The target is RelE, the toxin of a gammaproteobacterial addiction module. Its site spans the N-terminal strand and helix, a neighbouring helix, and the strands and short helix near the C-terminus. The binder is an antibody Fv.

Target sequence: MRVIAKRTLRDFYQQAQFWDAKGPLEAWHVEALKAVWLTPHDIKAQICNASIVTDSLVVFNIAGNKYRLVVDVDYTRQAMFVKFVGTHAEYDKLTLKGK

Starting binder: VH: QVQLPESGPRLVKPSETLSLTCSVSGEPINTDYADWTWIRQHPGKGLEWIGNILRRGITSYSPSLKTRLTISIDTSKNQFYLRLNSATAADTAVYYCARTLKDGDGYLAYGGGLAVWGQGTTVTVSS VL: DIVMTQSPLSLPVTPGEPASISCRSSQSSTDIDGSLEVDWYLQKPGQSPQLLIYLIEFRYSGVPDRFSGSGSGTYFTLKISRVEAEDVGVYYCMQSDEYPFTFGQGTKVEIK

The two are predicted to dock like this:
């Protein structure tokens, strides 16, 4: 699948305090590029710790529970839109109300 | 209903500092997911990206301007700013502020297209 | 810096006919997928730029479906299936992938 605003991942881990996200985010990105996920089930089957918030809104754990990656998935276009990448604490302040 | 009016002096003398304000209305500037961007357009020319400010105050600047350029944000006033030191006639342009795409809940594809633009303000650098 | 080169620079059109504008980048993205993020803007006479297409192919909200974007690698295209009088102005492509972000020179579209 395409990963859209991939620069968002790079801008995050190029900050010195988040440098340890680089390896895990790059590994996730490579896996996502290879994947053909047609449904939320396909994502959950391959990445079992992913959280399916809505049909299109998926949350991934990065570097264990240290970071959260929120994507909006377009299954028809085979694209993932990066909506948020941040610490677990920053993610907990988000309001994900059935989006 | 988000609006981004630019304001500041229309005339700046050479060697002085060009200072502009973008006042954000219709939403808080303190959203964690927006790029707040400055763009300029020289007379009869195309658009030029100047720089942006991201969440946590991270800035990126055009290399040709970065030694003179400061972009900053004041969340209490719902404003962000452009400061360009040592102005020259080459800095004469229309200046725009802009914000990246957001979804309806305030989440956005970080680093997407510039969806909201100010009306632009003309700055002339002349003695 | 990634240079974005637009063609043509001037495009006289007849209303109701198709139009096409191209944008070529000096390099592809350095990311693992090689894909640039390319957006398209219209600046109507006397107005601020407005977003038409983001991320090569996605129409911004409220943009008519006569506008479409496509491209890959270093070559990107904006198409208008049937030009209308309100479509006149200067069209810009922009890459928003690698700093500094860069615009094309602009394509002036006008009714002949």
């Amino acid at each position: 699948m395409r990963v859209i605003a991939k620069r968002t991942l790079r801008d995050f881990y190029q900050q010195a305090q988040f440098w340890d996200a680089k390896g895990p985010l790059e590994a996730w990105h490579v896996e996502a590029l290879k994947a053909v996920w047609l449904t939320p089930h396909d994502i959950k089957a391959q990445i079992c710790n992913a959280s399916i918030v809505t049909d299109s809104l998926v949350v991934f754990n990065i570097a264990g529970n240290k970071y959260r990656l929120v994507v909006d998935v377009d299954y028809t276009r085979q694209a993932m839109f990066v909506k948020f990448v941040g610490t677990h604490a920053e993610y907990d302040k988000l309001t994900l109300k059935g989006k | 209903q988000v609006q981004l009016p630019e304001s500041g002096p229309r005339l700046v003398k050479p060697s002085e500092t060009l200072s502009l304000t973008c006042s954000v209305s219709g939403e808080p500037i303190n959203t964690d997911y927006a790029d707040w961007t400055w763009i300029r357009q020289h007379p009869g020319k195309g658009l030029e990206w100047i720089g942006n400010i991201l969440r946590r105050g991270i800035t990126s600047y055009s290399p040709s301007l970065k030694t003179r350029l400061t972009i900053s944000i004041d969340t209490s006033k719902n404003q962000f700013y452009l400061r360009l030191n040592s102005a020259t006639a080459a800095d004469t342009a229309v200046y725009y502020c802009a914000r990246t795409l957001k979804d309806g809940d305030g989440y956005l594809a970080y680093g997407g297209g510039l969806a909201v633009w100010g009306q632009g303000t003309t700055v002339t650098v002349s003695s | 810096d990634i240079v974005m080169t637009q063609s043509p620079l001037s495009l006289p059109v007849t209303p109701g006919e198709p139009a096409s504008i191209s944008c070529r980048s000096s390099q592809s993205s350095t990311d693992i997928d090689g894909s640039l993020e390319v957006d398209w803007y219209l600046q109507k006479p006397g107005q601020s730029p407005q977003l038409l297409i983001y991320l090569i192919e996605f129409r911004y909200s409220g943009v008519p479906d006569r506008f479409s974007g496509s491209g890959s690698g270093t070559y990107f295209t904006l198409k208008i299936s049937r030009v209308e009088a309100e479509d006149v102005g200067v069209y810009y492509c922009m890459q928003s992938d690698e700093y500094p972000f860069t615009f094309g020179q602009g394509t002036k579209v006008e009714i002949k």

All structures and binding changes here are computed by a model that scores predicted interfaces, and none is measured. Numbering is sequential along each chain. Residues marked heavy or light belong to the binder, and all others to the target. Each design edits the incumbent, the best design so far.

At the start, the light chain sets acidic residues against Arg2 and Lys6 and nonpolar ones against Ile4, Val30 and Leu33. Heavy Asp35 pairs with Arg7, and heavy CDR-H2 reaches Phe12, Phe18, Phe84 and Glu90.

Heavy Asp103Trp/Tyr107Gln/Leu108Phe with light Glu37Val ranks worse than the starting design. In CDR-H3, heavy Trp103 gains a largely hydrophobic patch around Leu57 and Val70, but heavy Gln107 gives up Leu94. Light Val37 cannot make the glutamate's hydrogen bonds to the Ala5 and Lys6 backbone, and these losses may outweigh the new packing.

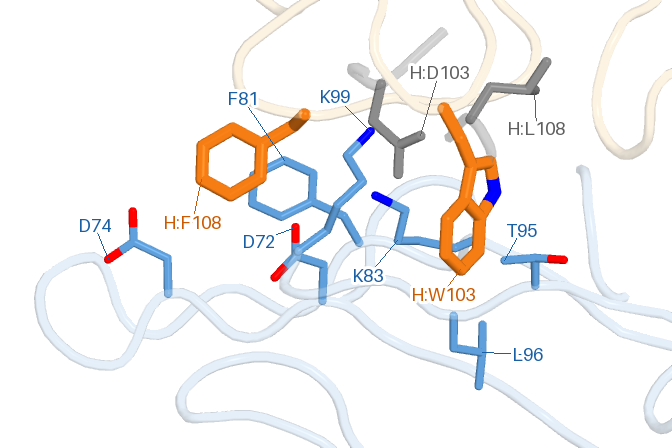
Heavy Asp103Trp/Leu108Phe near Phe81, Lys83 and Leu96, with old side chains gray, new ones orange and target residues blue. Throughout, dashed lines are the polar contacts of just the one model drawn; only those that persist from model to model count as bonds in the text.

Heavy Leu108Phe with light Glu98Leu is predicted to bind better and becomes the incumbent. Where leucine only grazed the target, heavy Phe108 rests on Lys83 and Phe84, a surface suited to a flat ring. Light residue 98, in CDR-L3, remains marginal to Arg10. The ring is a plausible cause, although neither edit is tested alone.

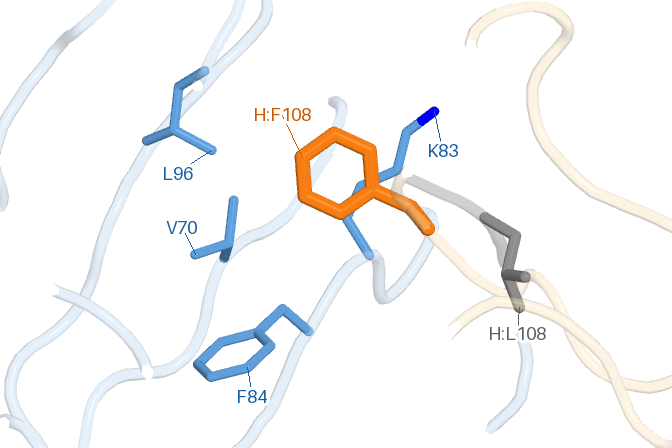
Heavy Leu108Phe beside Val70, Lys83 and Phe84.

Heavy Tyr110Ser with light Asp97Phe is inferior by the score. The small serine loses the tyrosine's packing on Phe81 and its backbone bond to Ala5. Light Phe97 lies against Lys6 and Arg7, but forfeits salt bridges to Lys6 and Arg10, probably a poor exchange on so basic a helix.

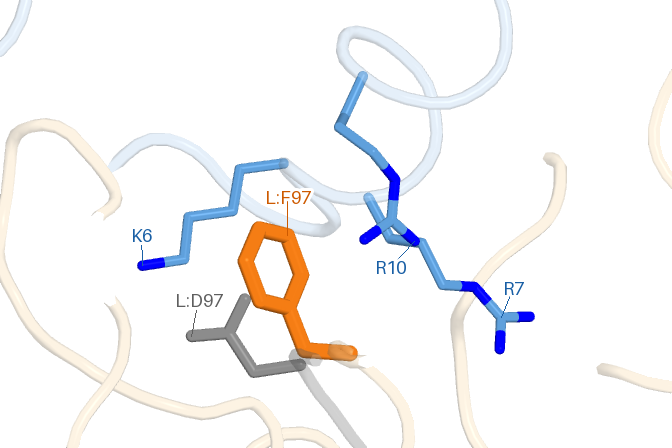
Light Asp97Phe among Lys6, Arg7 and Arg10.

Heavy Phe108Tyr with light Phe101Glu ranks worse. The tyrosine leaves Lys83 and Phe84 for Phe81, perhaps because its hydroxyl fits the old position poorly. Light Glu101 trades packing on Arg7 for a salt bridge, which does not rescue the design.

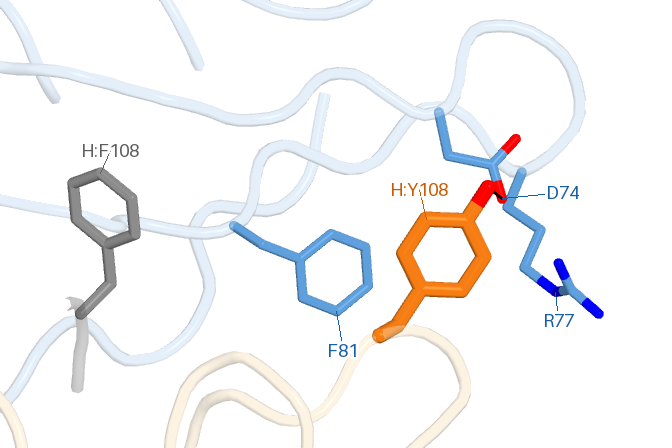
Heavy Phe108Tyr near Arg77 and Phe81, with the old binder laid onto the new pose.

Heavy Tyr110Arg with light Ile32Pro/Ser96Thr/Phe101Leu is superior by the score, and all four edits carry forward. Heavy Arg110 exchanges contacts with Ala5 and Phe81 for packing on Thr8 and backbone hydrogen bonds with Thr8 and Val82. Heavy Tyr107 also gains Arg77 and Phe81. The light edits preserve their contacts: residue 32 with His29, Val30 and Leu33, and residues 96 and 101 with Arg7. A better-seated CDR-H3 may explain the gain.

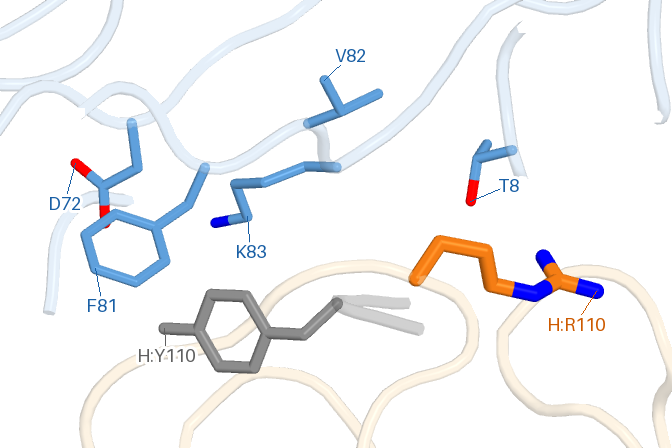
Heavy Tyr110Arg near Thr8, Phe81 and Val82.

Heavy Leu54Ile/Ile58Met/Ala109Glu with light Ser29Gln is predicted to bind worse. The two CDR-H2 edits keep their contacts with Asp11 and Gln15, and light residue 29 stays peripheral. Heavy Glu109 loses the alanine's packing on Ile4 and Phe81, suggesting that a charge is unwelcome on this nonpolar surface.

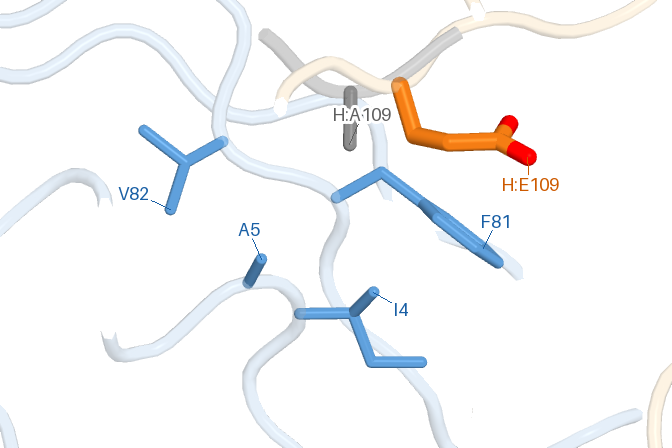
Heavy Ala109Glu near Ile4, Phe81 and Val82.

Heavy Leu54Ile/Arg110Phe with light Asp33Phe/Leu101Arg ranks far worse, and the model cannot place the binder reliably. The edits remove light Asp33's salt bridge to Lys6 and put a positive charge where light Leu101 met Arg7. Both are plausible liabilities, but no dependable structure supports either explanation.

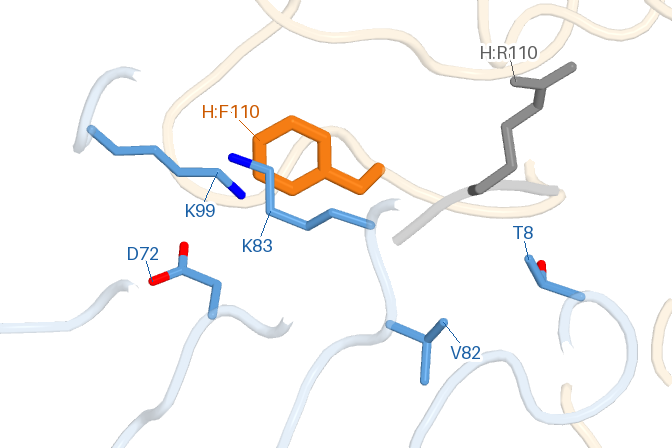
Heavy Arg110Phe near Thr8, Val82 and Lys83, with the variant laid onto the earlier pose.

Light Asp33Asn/Tyr99Asn is also far inferior by the score, with no dependable binding geometry. Asparagine preserves the size of light Asp33 but not the charge that paired with Lys6. It is also much shorter than light Tyr99, which hydrogen-bonded to Arg7 and lay against Arg7 and Asp11.

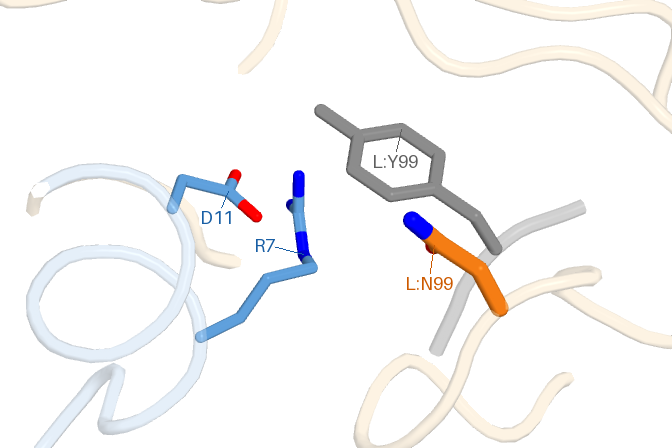
Light Tyr99Asn beside Arg7 and Asp11.

Heavy Arg56Lys/Ala109Ser ranks worse. Lysine keeps the salt bridge to Glu90 but loses Phe12 and Phe18, which arginine's flat guanidinium group may suit better. The polar heavy Ser109, like the earlier glutamate, loses Ile4 and Phe81.

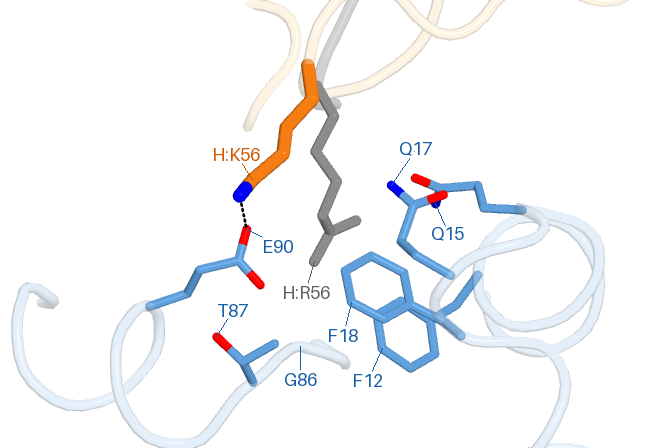
Heavy Arg56Lys near Phe12, Phe18 and Glu90.

Predicted binding is worse with heavy Leu54Gln and light Leu101Phe. The restored phenylalanine still meets Arg7, whereas glutamine only brushes Asp11, where leucine packed. Heavy Arg55 and Arg56 lose their aromatic partners, suggesting a loosened CDR-H2.

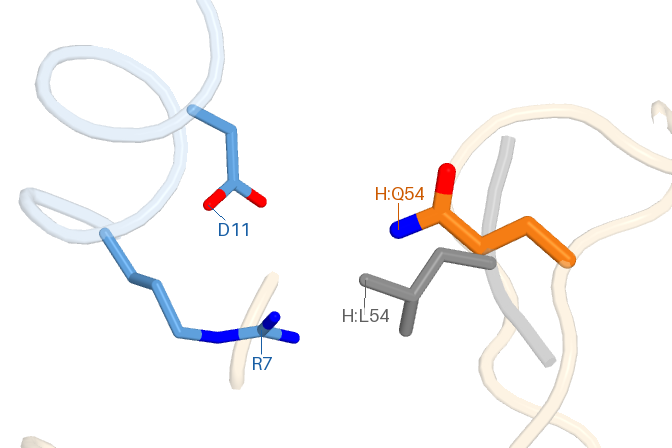
Heavy Leu54Gln near Arg7 and Asp11, with the old binder laid onto the new pose.

Heavy Arg56Met with light Ser35Trp ranks far worse and leaves the pose uncertain. Methionine cannot form a salt bridge with Glu90. Tryptophan may crowd CDR-L1, where the small light Ser35 made a backbone hydrogen bond to Lys6.

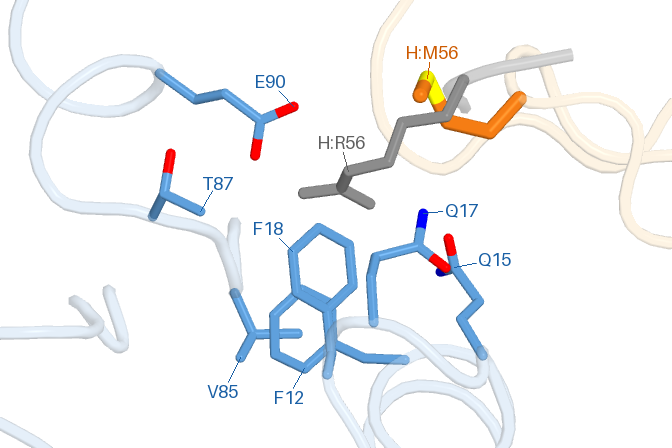
Heavy Arg56Met near Phe12, Phe18 and Glu90.

Heavy Phe108Ile with light Ser35Phe/Glu37Ala/Asp97Ser is predicted to bind far worse, again without a reliable complex. The edits remove the ring on Lys83, add bulk near Lys6, and delete the carboxylates that held Arg10 and the backbone of Ala5 and Lys6. Their separate costs are unknown.

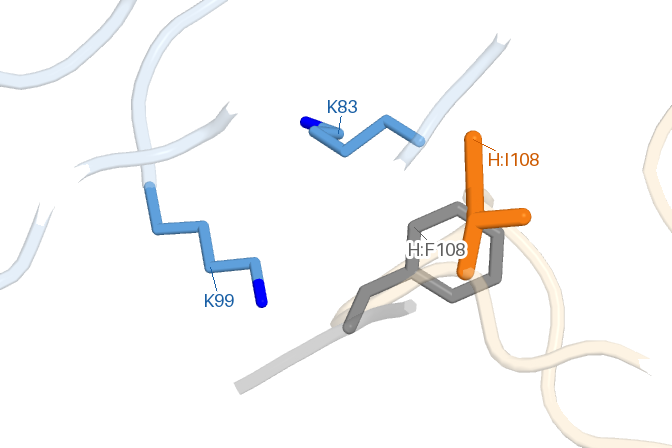
Heavy Phe108Ile near Lys83, with the variant laid onto the earlier pose.

Heavy Asp105Asn/Gly106Pro ranks better and becomes the incumbent. Neither position holds a lasting contact with the target before or after, so contacts do not explain the result. Proline in place of glycine may stiffen CDR-H3 in a useful shape.

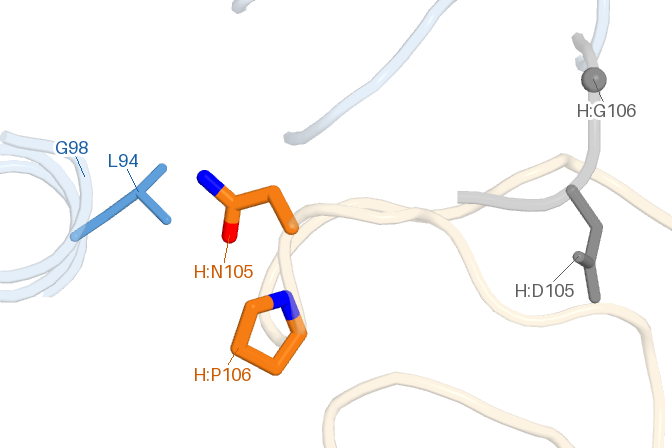
Heavy Asp105Asn/Gly106Pro with Leu94 and Gly98, the old binder laid onto the new pose.

Heavy Asp103Tyr with light Asp33Pro is far inferior by the score. In the incumbent, these aspartates form salt bridges with Lys83 and Lys6, respectively. Tyrosine merely rests on Lys83, and proline loses both Lys6 and Leu33. Light Asp31 also comes close to the like-charged Glu26, which may add to the cost.

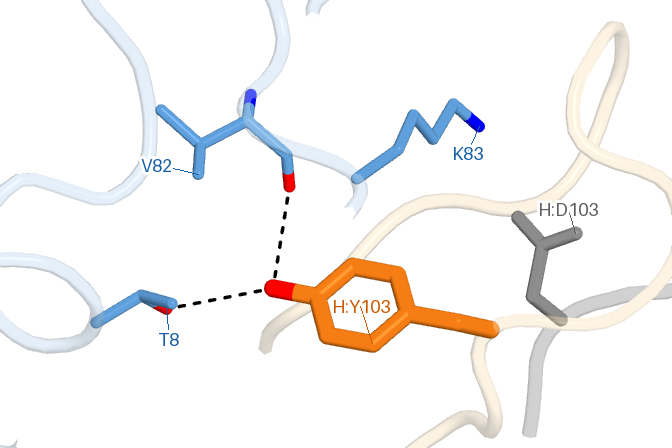
Heavy Asp103Tyr near Thr8, Val82 and Lys83.

Heavy Asp103Gln with light Leu55Val/Ile56Glu/Leu98Gln ranks far worse. In CDR-L2, light Val55 still meets Ile4 and light Glu56 gains a salt bridge to Arg2, while light Gln98 keeps Arg10. The clearest loss is the salt bridge to Lys83, although the contacts hardly account for so large a drop.

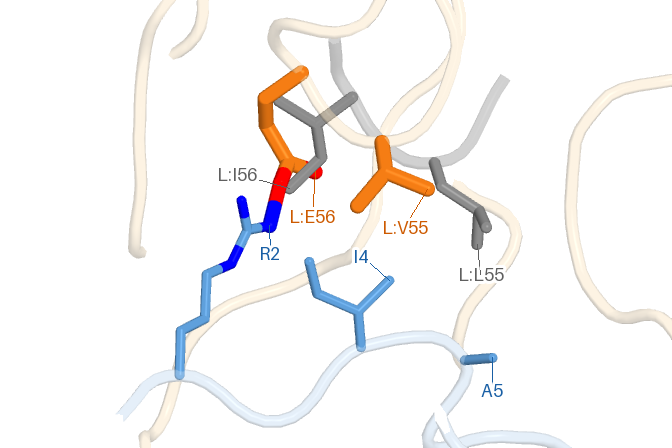
Light Leu55Val/Ile56Glu beside Arg2, Ile4 and Ala5.

Heavy Arg56Lys with light Leu101Phe is predicted to bind far worse. Light residue 101 keeps Arg7, and lysine again keeps Glu90 while losing Phe12 and Phe18. Neighbouring CDR-H2 contacts with Asp11, Gln15 and Phe84 also disappear, suggesting that charge alone does not seat this loop.

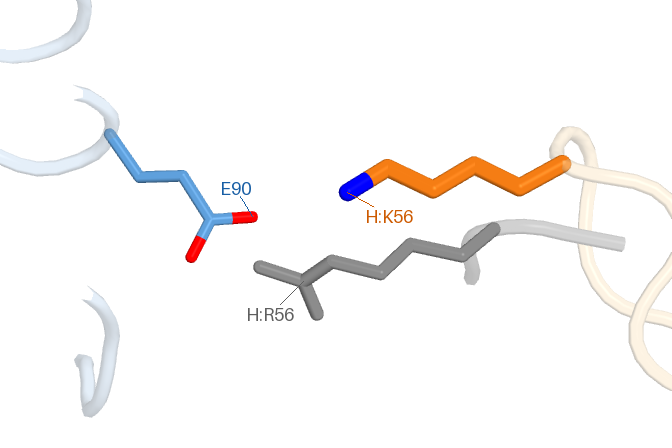
Heavy Arg56Lys with Glu90, the old binder laid onto the new pose.

Heavy Asn52Tyr with light Glu37Gln is far inferior by the score and yields no trustworthy pose. Tyrosine adds bulk where asparagine only skirted Arg7. Glutamine can still hydrogen-bond, but may hold the Ala5 and Lys6 backbone less firmly than a carboxylate.

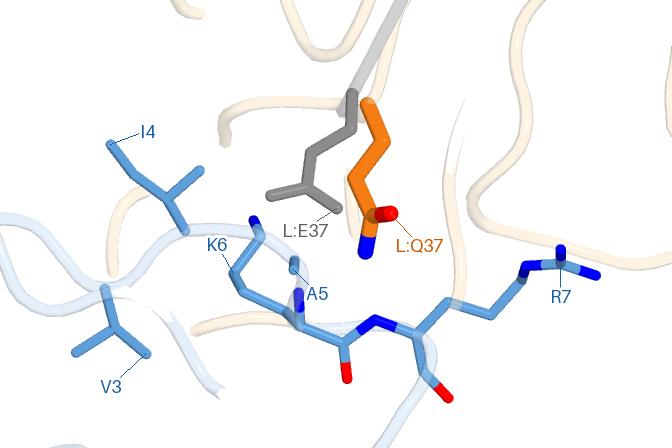
Light Glu37Gln near Ala5, Lys6 and Arg7, with the variant laid onto the earlier pose.

Heavy Arg56Lys with light Leu98Tyr ranks far worse. Tyrosine retains the contact with Arg10, but the binder shifts and heavy Lys56 loses Phe12, Phe18 and Glu90. Other CDR-H2 contacts go too, and heavy Arg110 approaches the like-charged Arg7.

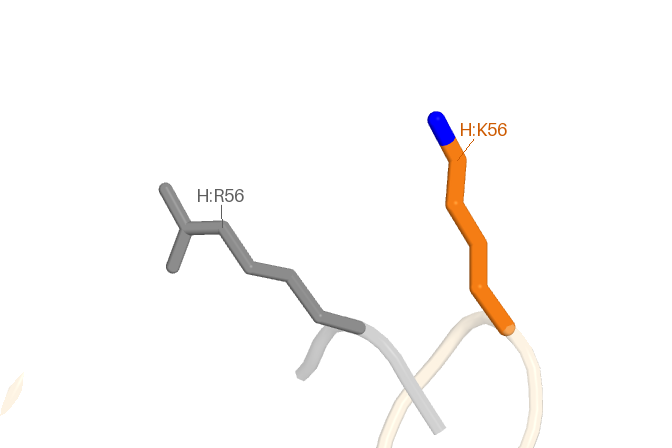
Heavy Arg56Lys, with the old binder laid onto the new pose and no target residue near enough to draw.

The best design overall carries heavy Asp105Asn/Gly106Pro/Leu108Phe/Tyr110Arg and light Ile32Pro/Ser96Thr/Glu98Leu/Phe101Leu. It ranks far better than the start, and its interface is predicted with confidence.

Final binder: VH: QVQLPESGPRLVKPSETLSLTCSVSGEPINTDYADWTWIRQHPGKGLEWIGNILRRGITSYSPSLKTRLTISIDTSKNQFYLRLNSATAADTAVYYCARTLKDGNPYFARGGGLAVWGQGTTVTVSS VL: DIVMTQSPLSLPVTPGEPASISCRSSQSSTDPDGSLEVDWYLQKPGQSPQLLIYLIEFRYSGVPDRFSGSGSGTYFTLKISRVEAEDVGVYYCMQTDLYPLTFGQGTKVEIK

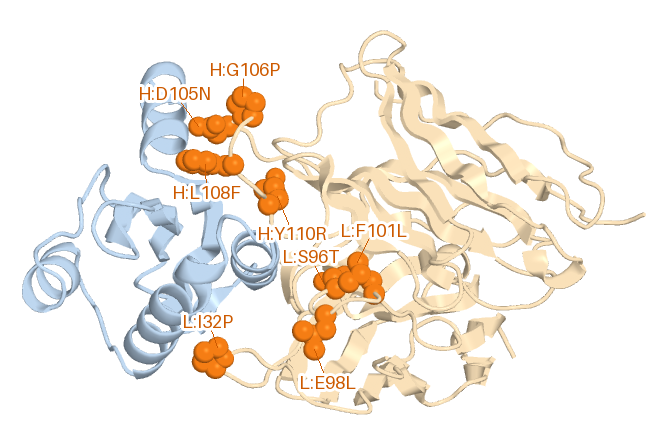
The final complex, with the target pale blue, the binder pale orange and side chains that differ from the start as orange spheres.

The predictions favor a binder that meets RelE's basic residues with well-placed carboxylates: light Asp31 at Lys6 and Arg10, light Asp33 at Lys6, light Glu57 at Arg2, heavy Asp35 at Arg7 and heavy Asp103 at Lys83. Light Glu37 holds the Ala5 and Lys6 backbone, and light Tyr99 hydrogen-bonds to Arg7 and Asp11.

They also favor nonpolar packing around these polar contacts. Heavy Phe108 covers Leu57, Val70, Lys83 and Phe84, light Leu55 and Phe58 cover Ile4, light Pro32 sits on His29 and Val30, and light Leu101 lies against Arg7. At heavy position 56, arginine is preferred, engaging Phe12, Phe18 and Glu90 together. Heavy Asn105 and Pro106 appear useful without touching the target.

The changes to avoid are removal of the carboxylates at light 33, light 37 and heavy 103, replacement of heavy Arg56, bulk at light 35, and polar side chains at heavy 109. Because every design combines edits, these preferences remain inferences, strongest where a pattern recurs.